# Minibinder variants against a bacterial secondary thiamine-phosphate synthase enzyme

The target is a bacterial secondary thiamine-phosphate synthase enzyme.

Target sequence: MVLVSAMHITAGIWVNDAEDGLIADIDDWLEKLAPFRRDYRHHRTGETNGDAHLKSLLVHHEVIIPVTAGKLDFGPWQEVYYAEFDGRRPKRVIIKAMGE

Starting binder: RRRLRVRVRGARRRRARRSRAARRRTRIGRIKLSADENDLAIEVDEFAIDREVPTVDARGNLTVVLQLIDADQV

The two are predicted to dock like this:
Amino acid sequence: MVLVSAMHITAGIWVNDAEDGLIADIDDWLEKLAPFRRDYRHHRTGETNGDAHLKSLLVHHEVIIPVTAGKLDFGPWQEVYYAEFDGRRPKRVIIKAMGE
Amino acid sequence: RRRLRVRVRGARRRRARRSRAARRRTRIGRIKLSADENDLAIEVDEFAIDREVPTVDARGNLTVVLQLIDADQV
């Protein structure tokens, strides 16, 4: 199997359809659920990224793709997405192929 | 137990677009993965790859560490 993991708490990884309108809908939906605000309690630490943490939690930071008959096994219309929710720094993504 | 060739391609870095006003900090890009018996291909759109480090552990597990940056930043 293959793991795809974003190694940061303000980035996300998911699997869905690769249609530009849907990607825009997802972005809007995440903003509606976790809007940018200045008054999140997390901002008591001096941060301004409370929404990014929540967005990451909603989508999660990693996915696992099965390997079947020696090949990556994507279902129909499944594509892997990475999102940067904070926007200020480079972030690590680990892709790990594990035996079995 | 086979060694995979790893091929990695990020988005091309672009000239900065200073007129991206009111855009939130969110940037979304696809990570395209394909593999066969000999090759692992990783292609990332919307993000440039600043660094890539493939390794194989003692059990033969392949790990690729990518450092992603926004393709609009230099």
């Amino acid at each position: 199997m293959v793991l795809v993991s974003a190694m940061h708490i303000t980035a996300g990884i998911w699997v869905n359809d690769a249609e530009d309108g849907l990607i825009a809908d997802i972005d809007d939906w995440l903003e509606k659920l976790a809007p940018f605000r200045r008054d999140y309690r997390h901002h008591r630490t001096g941060e301004t990224n409370g929404d990014a943490h929540l967005k990451s939690l909603l989508v999660h930071h990693e996915v696992i793709i099965p390997v079947t008959a020696g090949k990556l096994d994507f279902g129909p219309w499944q594509e892997v997405y990475y999102a940067e929710f904070d926007g200020r720094r480079p972030k690590r993504v680990i892709i790990k192929a594990m035996g079995e | 137990r086979r060694r995979l060739r790893v091929r990695v391609r990020g988005a091309r870095r672009r000239r900065a677009r200073r007129s991206r006003a009111a855009r939130r900090r969110t940037r979304i890009g696809r990570i395209k993965l394909s593999a066969d018996e000999n090759d692992l291909a990783i292609e990332v759109d919307e993000f440039a790859i600043d660094r890539e480090v493939p390794t194989v552990d003692a059990r033969g597990n392949l790990t690729v560490v990518l450092q992603l940056i926004d393709a609009d930043q230099v």

All structures and effects described here come from a predictive model, with no binding measured.

## Trial 1: F to L at position 47

The interaction made by the L47 variant is predicted to lose strength against the starting design. Binder F47, in strand 4, lies against target Y82 and E84, whereas leucine reaches only Y82. The broader aromatic ring probably covers this patch better, and F47 stays.

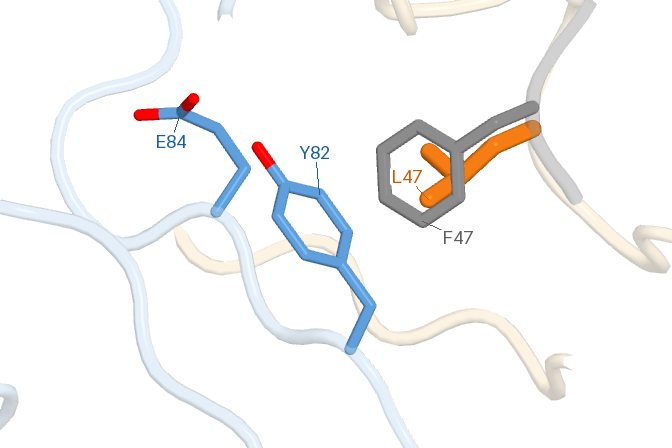
F to L at position 47 near target Y82 and E84, with the old side chain gray, the new one orange and target residues blue. Only one of the repeated predictions is pictured each time, with dashes for its possible hydrogen bonds; the text follows the consensus of the predictions, so the two can differ.

## Trial 2: L to V at position 66, Q to E at position 67

Following these strand 5 mutations, the target is expected to be bound about as well as by the starting design. Valine keeps the backbone hydrogen bond to target V93 and adds packing there, while position 67 trades target P90 for R92. A smaller hydrophobic residue seems acceptable at 66, but neither mutation is kept.

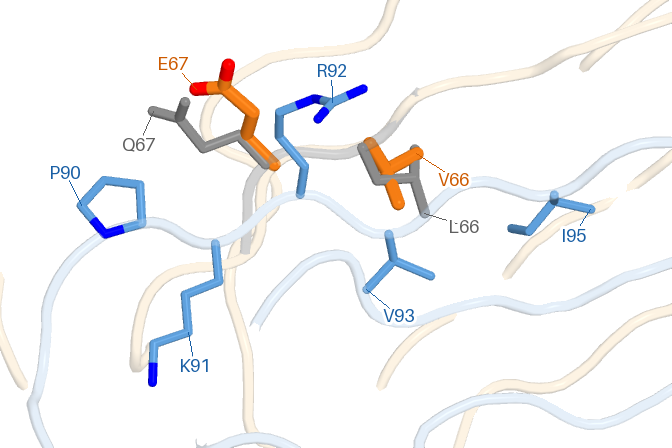
L to V at position 66 and Q to E at position 67, near target P90, R92 and V93.

## Trial 3: L to H at position 33

With histidine at 33, binding is expected to decrease sharply relative to the starting design. Binder L33, in strand 2, rests against target F74 and I95, and the variant cannot be placed reliably on the target. A polar ring probably suits this hydrophobic patch poorly, so leucine stays.

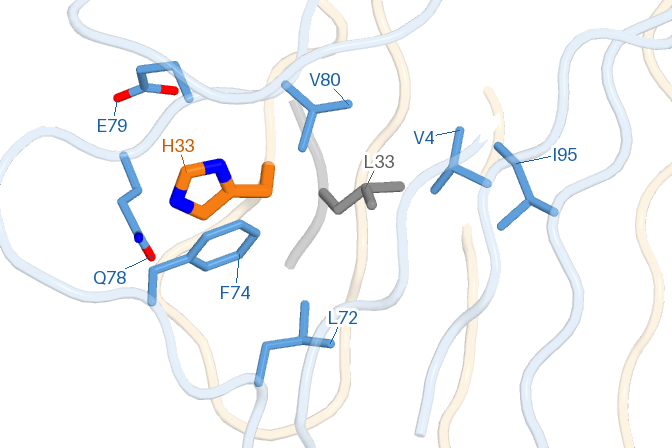
L to H at position 33, near target L72, F74, V80 and I95.

## Trial 4: G to Y at position 29, Q to R at position 67

The modelled interaction of the Y29/R67 variant loses strength against the starting design. Tyrosine keeps the backbone bond to target Y82 and adds packing, but arginine leaves target P90 and only grazes K91 and R92. Binder F47 also loses target E84, and binder I69 loses target P90. Those losses may outweigh the new contact, and both mutations are dropped.

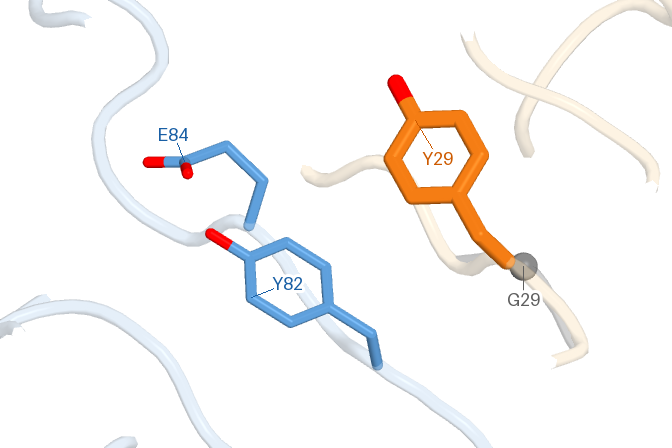
G to Y at position 29, beside target Y82 and E84.

## Trial 5: E to G at position 37, D to P at position 70

Following these mutations, the target is predicted to be bound better than by the starting design. Neither acidic residue has a steady target contact, whereas loop residue G37 brushes target G70, and P70 in strand 5 meets target E84. Removing a negative charge near E84 may help, though neither mutation is tested alone. Both are carried forward.

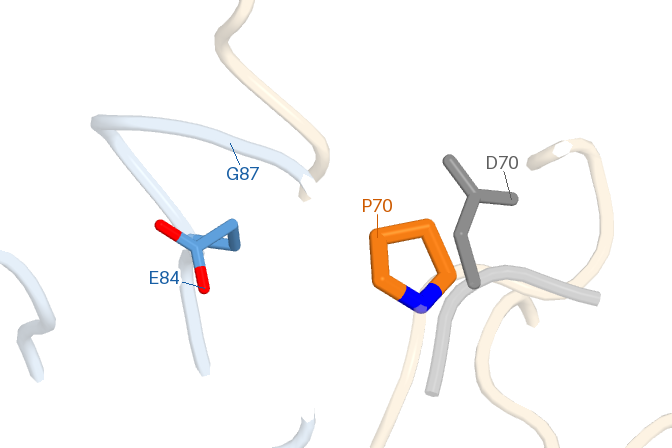
D to P at position 70, beside target E84 and G87.

## Trial 6: A to D at position 35, L to E at position 66

With D35 and E66 in the binder, binding is expected to fall far below that of the best design so far. Binder A35 sits against target L72, while aspartate only skims that loop. Glutamate retains the backbone bond to target V93 but brings a charge to a hydrophobic surface. Either carboxylate could be costly to shield from water, and neither is kept.

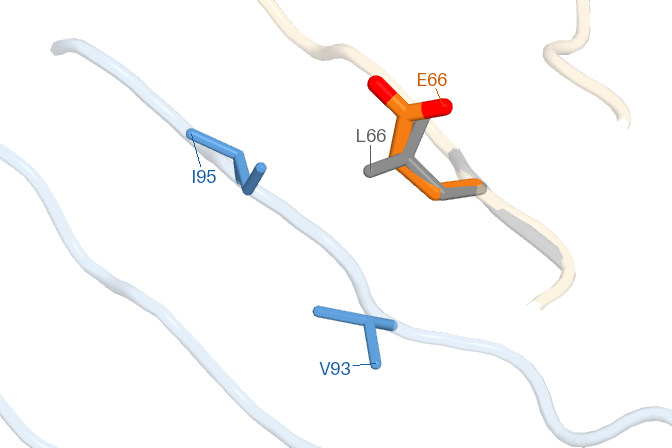
L to E at position 66, beside target V93 and I95.

## Trial 7: R to F at position 25, L to N at position 66

The interaction made by the F25/N66 variant is predicted to lose much strength against the best design so far. Binder loop residue R25 gives up hydrogen bonds to target T48 and D86 and a salt bridge to D86, leaving phenylalanine against target E84, D86 and G87. Asparagine keeps the backbone bond to target V93, but its polar amide may suit that neighbor poorly. Either could be responsible, and both are dropped.

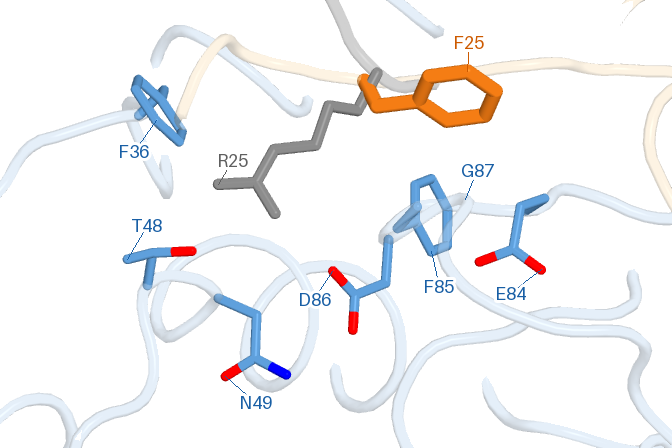
R to F at position 25, near target T48, E84, D86 and G87.

## Trial 8: L to I at position 68, I to Q at position 69

Following these strand 5 mutations, the target is predicted to be bound better than by the best design so far. Position 68 still touches target Y82 and V93 and bonds to the K91 backbone. Position 69 stays on target P90, which binder Q67 now regains. Such similar contacts do not clearly explain the gain. Both mutations are carried forward.

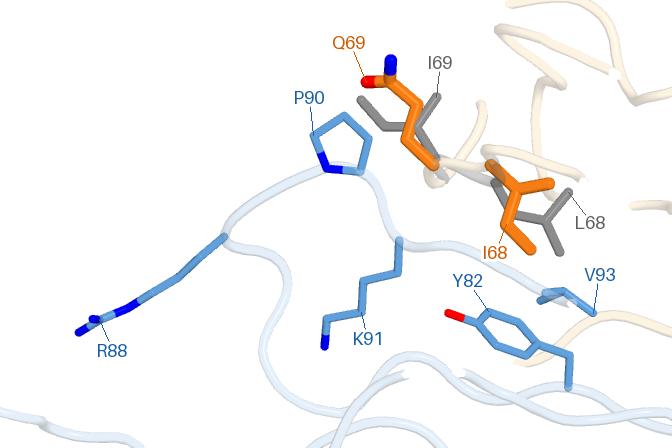
L to I at position 68 and I to Q at position 69, near target Y82, P90, K91 and V93.

## Trial 9: I to Y at position 42, I to A at position 68

For the Y42/A68 variant, binding is expected to decrease greatly relative to the best design so far. Tyrosine in strand 3 touches target I95, as isoleucine does. Alanine keeps the backbone bond to target K91 but cannot reach Y82 or V93. A gap at 68 is a plausible cause, although extra bulk at 42 may contribute. Both isoleucines stay.

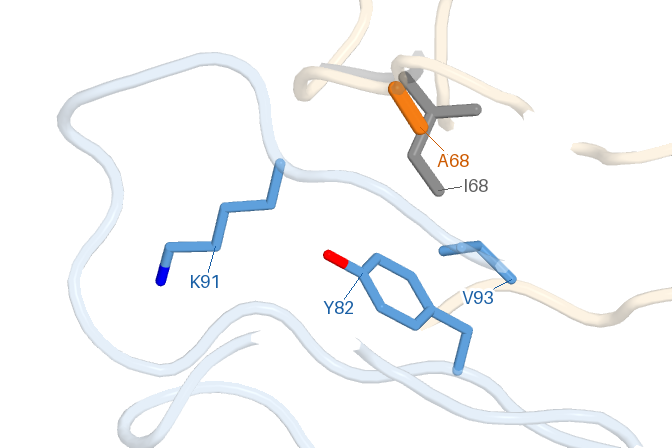
I to A at position 68, near target Y82, K91 and V93.

## Trial 10: D to L at position 50, I to L at position 68

The modelled interaction of the L50/L68 variant roughly keeps the strength of the best design so far. In strand 4, L50 settles against target P90, which aspartate hardly reaches, and L68 preserves the isoleucine's contacts. Binder R25 loses target F36 and its salt bridge to D51, perhaps offsetting the added packing. Neither mutation is kept.

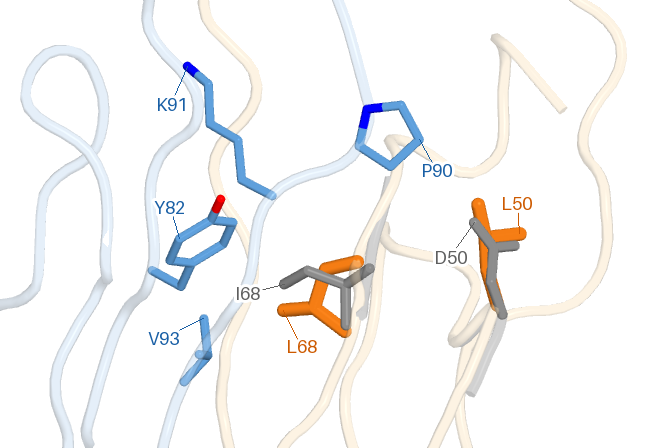
D to L at position 50 and I to L at position 68, near target Y82, P90 and V93.

## Trial 11: L to W at position 4

Following the mutation to W4, the target is expected to be bound better than by the best design so far. Leucine in this binder loop has no lasting target contact, but the larger tryptophan reaches target A97. Hydrogen bonds also appear from binder R2 and A35 to the backbones of target G99 and L72, respectively, and binder L33 regains target F74. The ring plausibly extends the hydrophobic interface and helps seat the binder. W4 is carried forward.

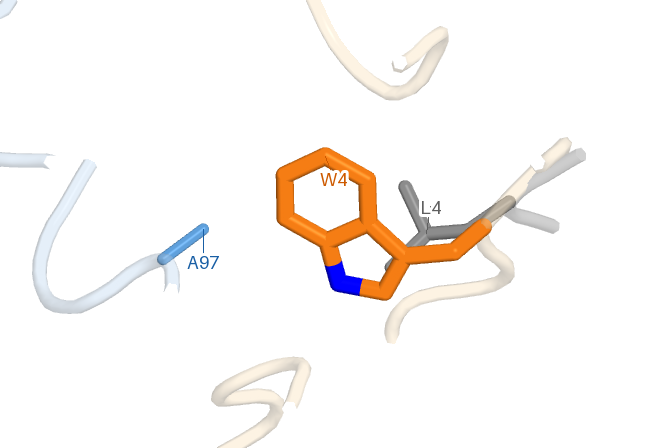
L to W at position 4, beside target A97.

## Trial 12: R to W at position 30, Q to F at position 69

With W30 and F69 in the binder, binding is expected to decrease relative to the best design so far. R30, in strand 2, lies along target E79 and Y81, while tryptophan keeps only Y81. Phenylalanine touches target P90, as glutamine does. Losing a positive charge near E79 may matter, but that mutation is not isolated. Both are dropped.

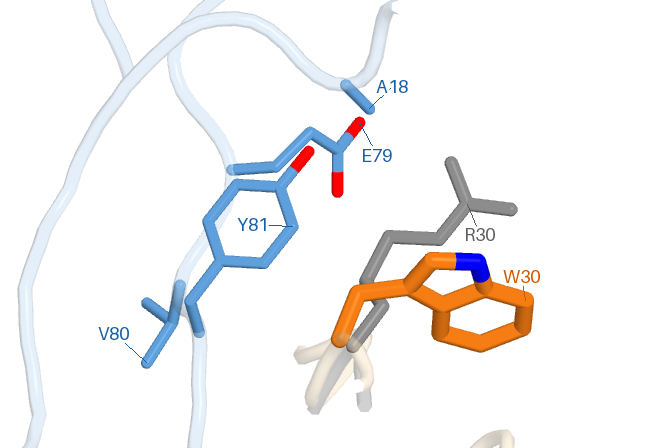
R to W at position 30, near target E79 and Y81.

## Trial 13: D to T at position 50, I to L at position 68

The interaction made by the T50/L68 variant is predicted to keep about the strength of the best design so far. Threonine, like aspartate, only brushes target P90, and leucine retains target Y82, K91 and V93. Leucine and isoleucine, alike in size and hydrophobicity, appear largely interchangeable here. Neither mutation is adopted.

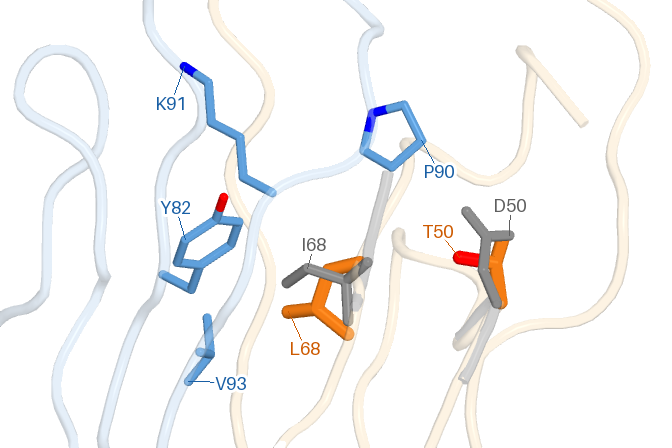
D to T at position 50 and I to L at position 68, near target Y82, P90 and V93.

## Trial 14: R to Q at position 25, A to S at position 35

Following these mutations, the target is predicted to be bound about as well as by the best design so far. Glutamine exchanges the arginine's bonds to target T48 and D86 for contact with G87, while the small serine preserves both packing and backbone bonding with target L72. The salt bridge thus seems dispensable, which points toward N66, or phenylalanine itself, in trial 7. Neither mutation is kept.

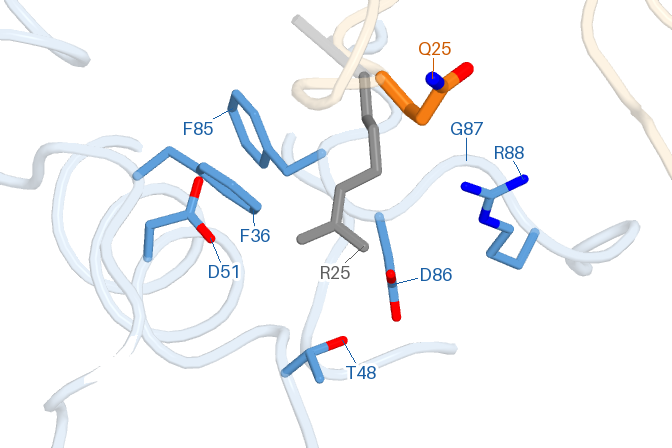
R to Q at position 25, near target T48, D86 and G87.

## Trial 15: A to L at position 35, I to L at position 68

With leucine at both 35 and 68, binding is expected to stay about level with the best design so far. L35 touches target V67, G70 and L72 but loses the backbone bond to L72, and binder D36 forms a salt bridge with target K71. Contacts at 68 are unchanged. Gains and losses may cancel, and the pair is set aside.

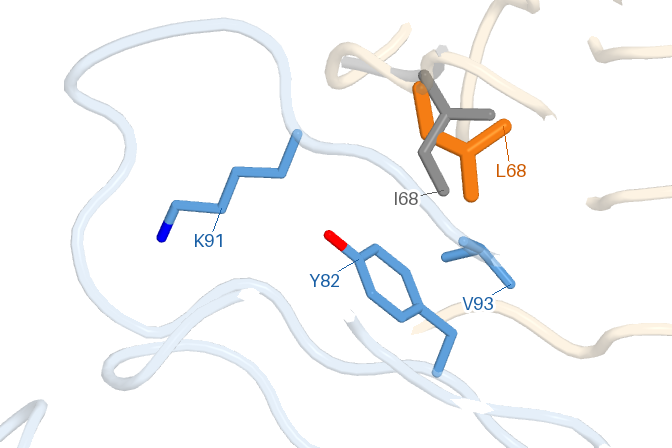
I to L at position 68, near target Y82, K91 and V93.

## Trial 16: D to S at position 50, I to E at position 68

The modelled interaction of the S50/E68 variant loses a great deal of strength against the best design so far. Glutamate touches target R88, abandoning Y82, V93 and the backbone bond to K91. Serine loses only a faint contact with target P90. Since position 50 tolerates other residues, a charge at the hydrophobic site of 68 is the likelier cause. Both mutations are dropped.

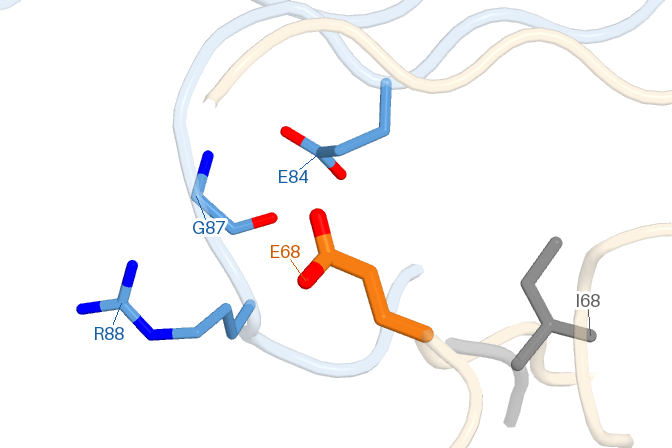
I to E at position 68 near target E84, G87 and R88, with the old binder laid onto the new pose.

## Trial 17: I to N at position 31, F to R at position 47

Following these mutations, the target is predicted to be bound far worse than by the best design so far. Binder I31 pairs with the backbone of target V80 and nestles against V80 and Y82, while binder F47 covers target Y82 and E84. The variant yields no trustworthy binding arrangement. Polar replacements probably disrupt the hydrophobic cluster around Y82, though their effects cannot be separated. Neither is kept.

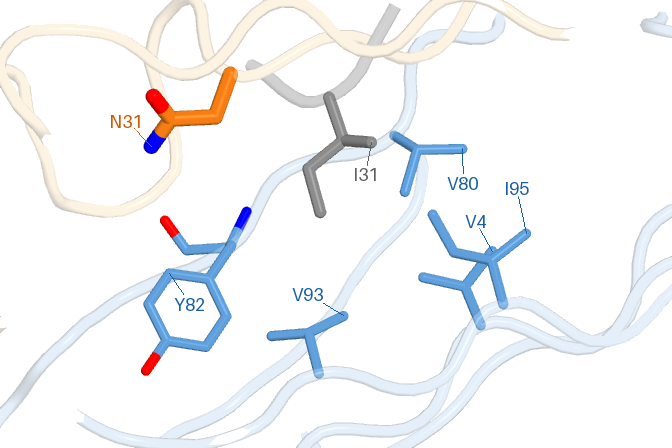
I to N at position 31 near target V80 and Y82, with the variant laid onto the earlier design's pose.

## Trial 18: G to Y at position 29, L to Q at position 66

For the Y29/Q66 variant, binding is expected to decrease steeply relative to the best design so far. The backbone bonds to target Y82 and V93 persist, and tyrosine again adds packing against Y82. Binder R2, I28 and D36 lose contacts with target G99, D27 and K71, respectively. The result fits a cost for polarity at 66, although tyrosine's bulk may also hurt. Both mutations are dropped.

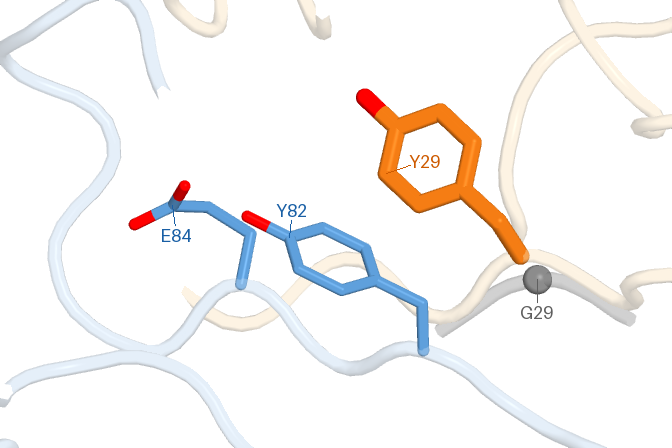
G to Y at position 29, beside target Y82 and E84.

## The design with W4, G37, I68, Q69 and P70

The best design overall is the trial 11 variant, which includes the mutations of trials 5 and 8. It is predicted to bind far better than the starting design, and its interface is modelled with confidence.

Final binder: RRRWRVRVRGARRRRARRSRAARRRTRIGRIKLSADGNDLAIEVDEFAIDREVPTVDARGNLTVVLQIQPADQV

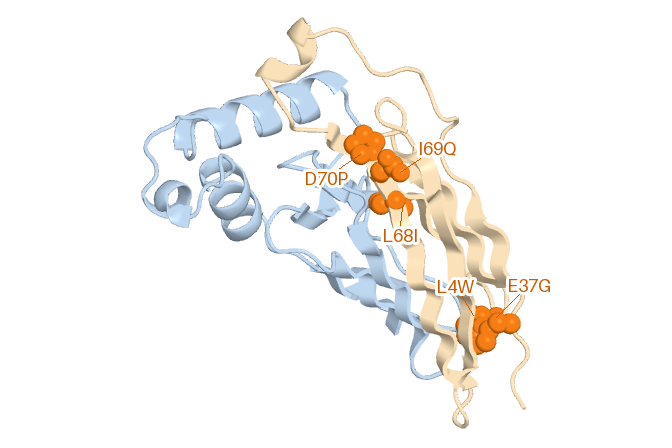
The whole final complex, with the target pale blue, the binder pale orange and side chains that differ from the start as orange spheres.

## What this target wants from a binder

The predictions favor backbone pairing along two target strands: binder positions 27, 29 and 31 with target E84, Y82 and V80, and positions 62, 64, 66 and 68 with target A97, I95, V93 and K91.

Around that framework they favor hydrophobic side chains. Single mutations support leucine at 33 against target F74 and I95, phenylalanine at 47 against target Y82 and E84, and tryptophan at 4 against target A97. Paired mutations suggest isoleucine at 31, leucine or valine at 66, and isoleucine or leucine at 68. Binder G37 with P70, and I68 with Q69, are favored as pairs. There is more freedom at 25 (arginine or glutamine), 35 (alanine, serine or leucine) and 50 (aspartate, leucine or threonine).

The predictions disfavor histidine at 33 and leucine at 47. On paired evidence, they also argue against polar or charged residues at 31, 47, 66 and 68, alanine at 68 and, less certainly, tyrosine at 29 and tryptophan at 30.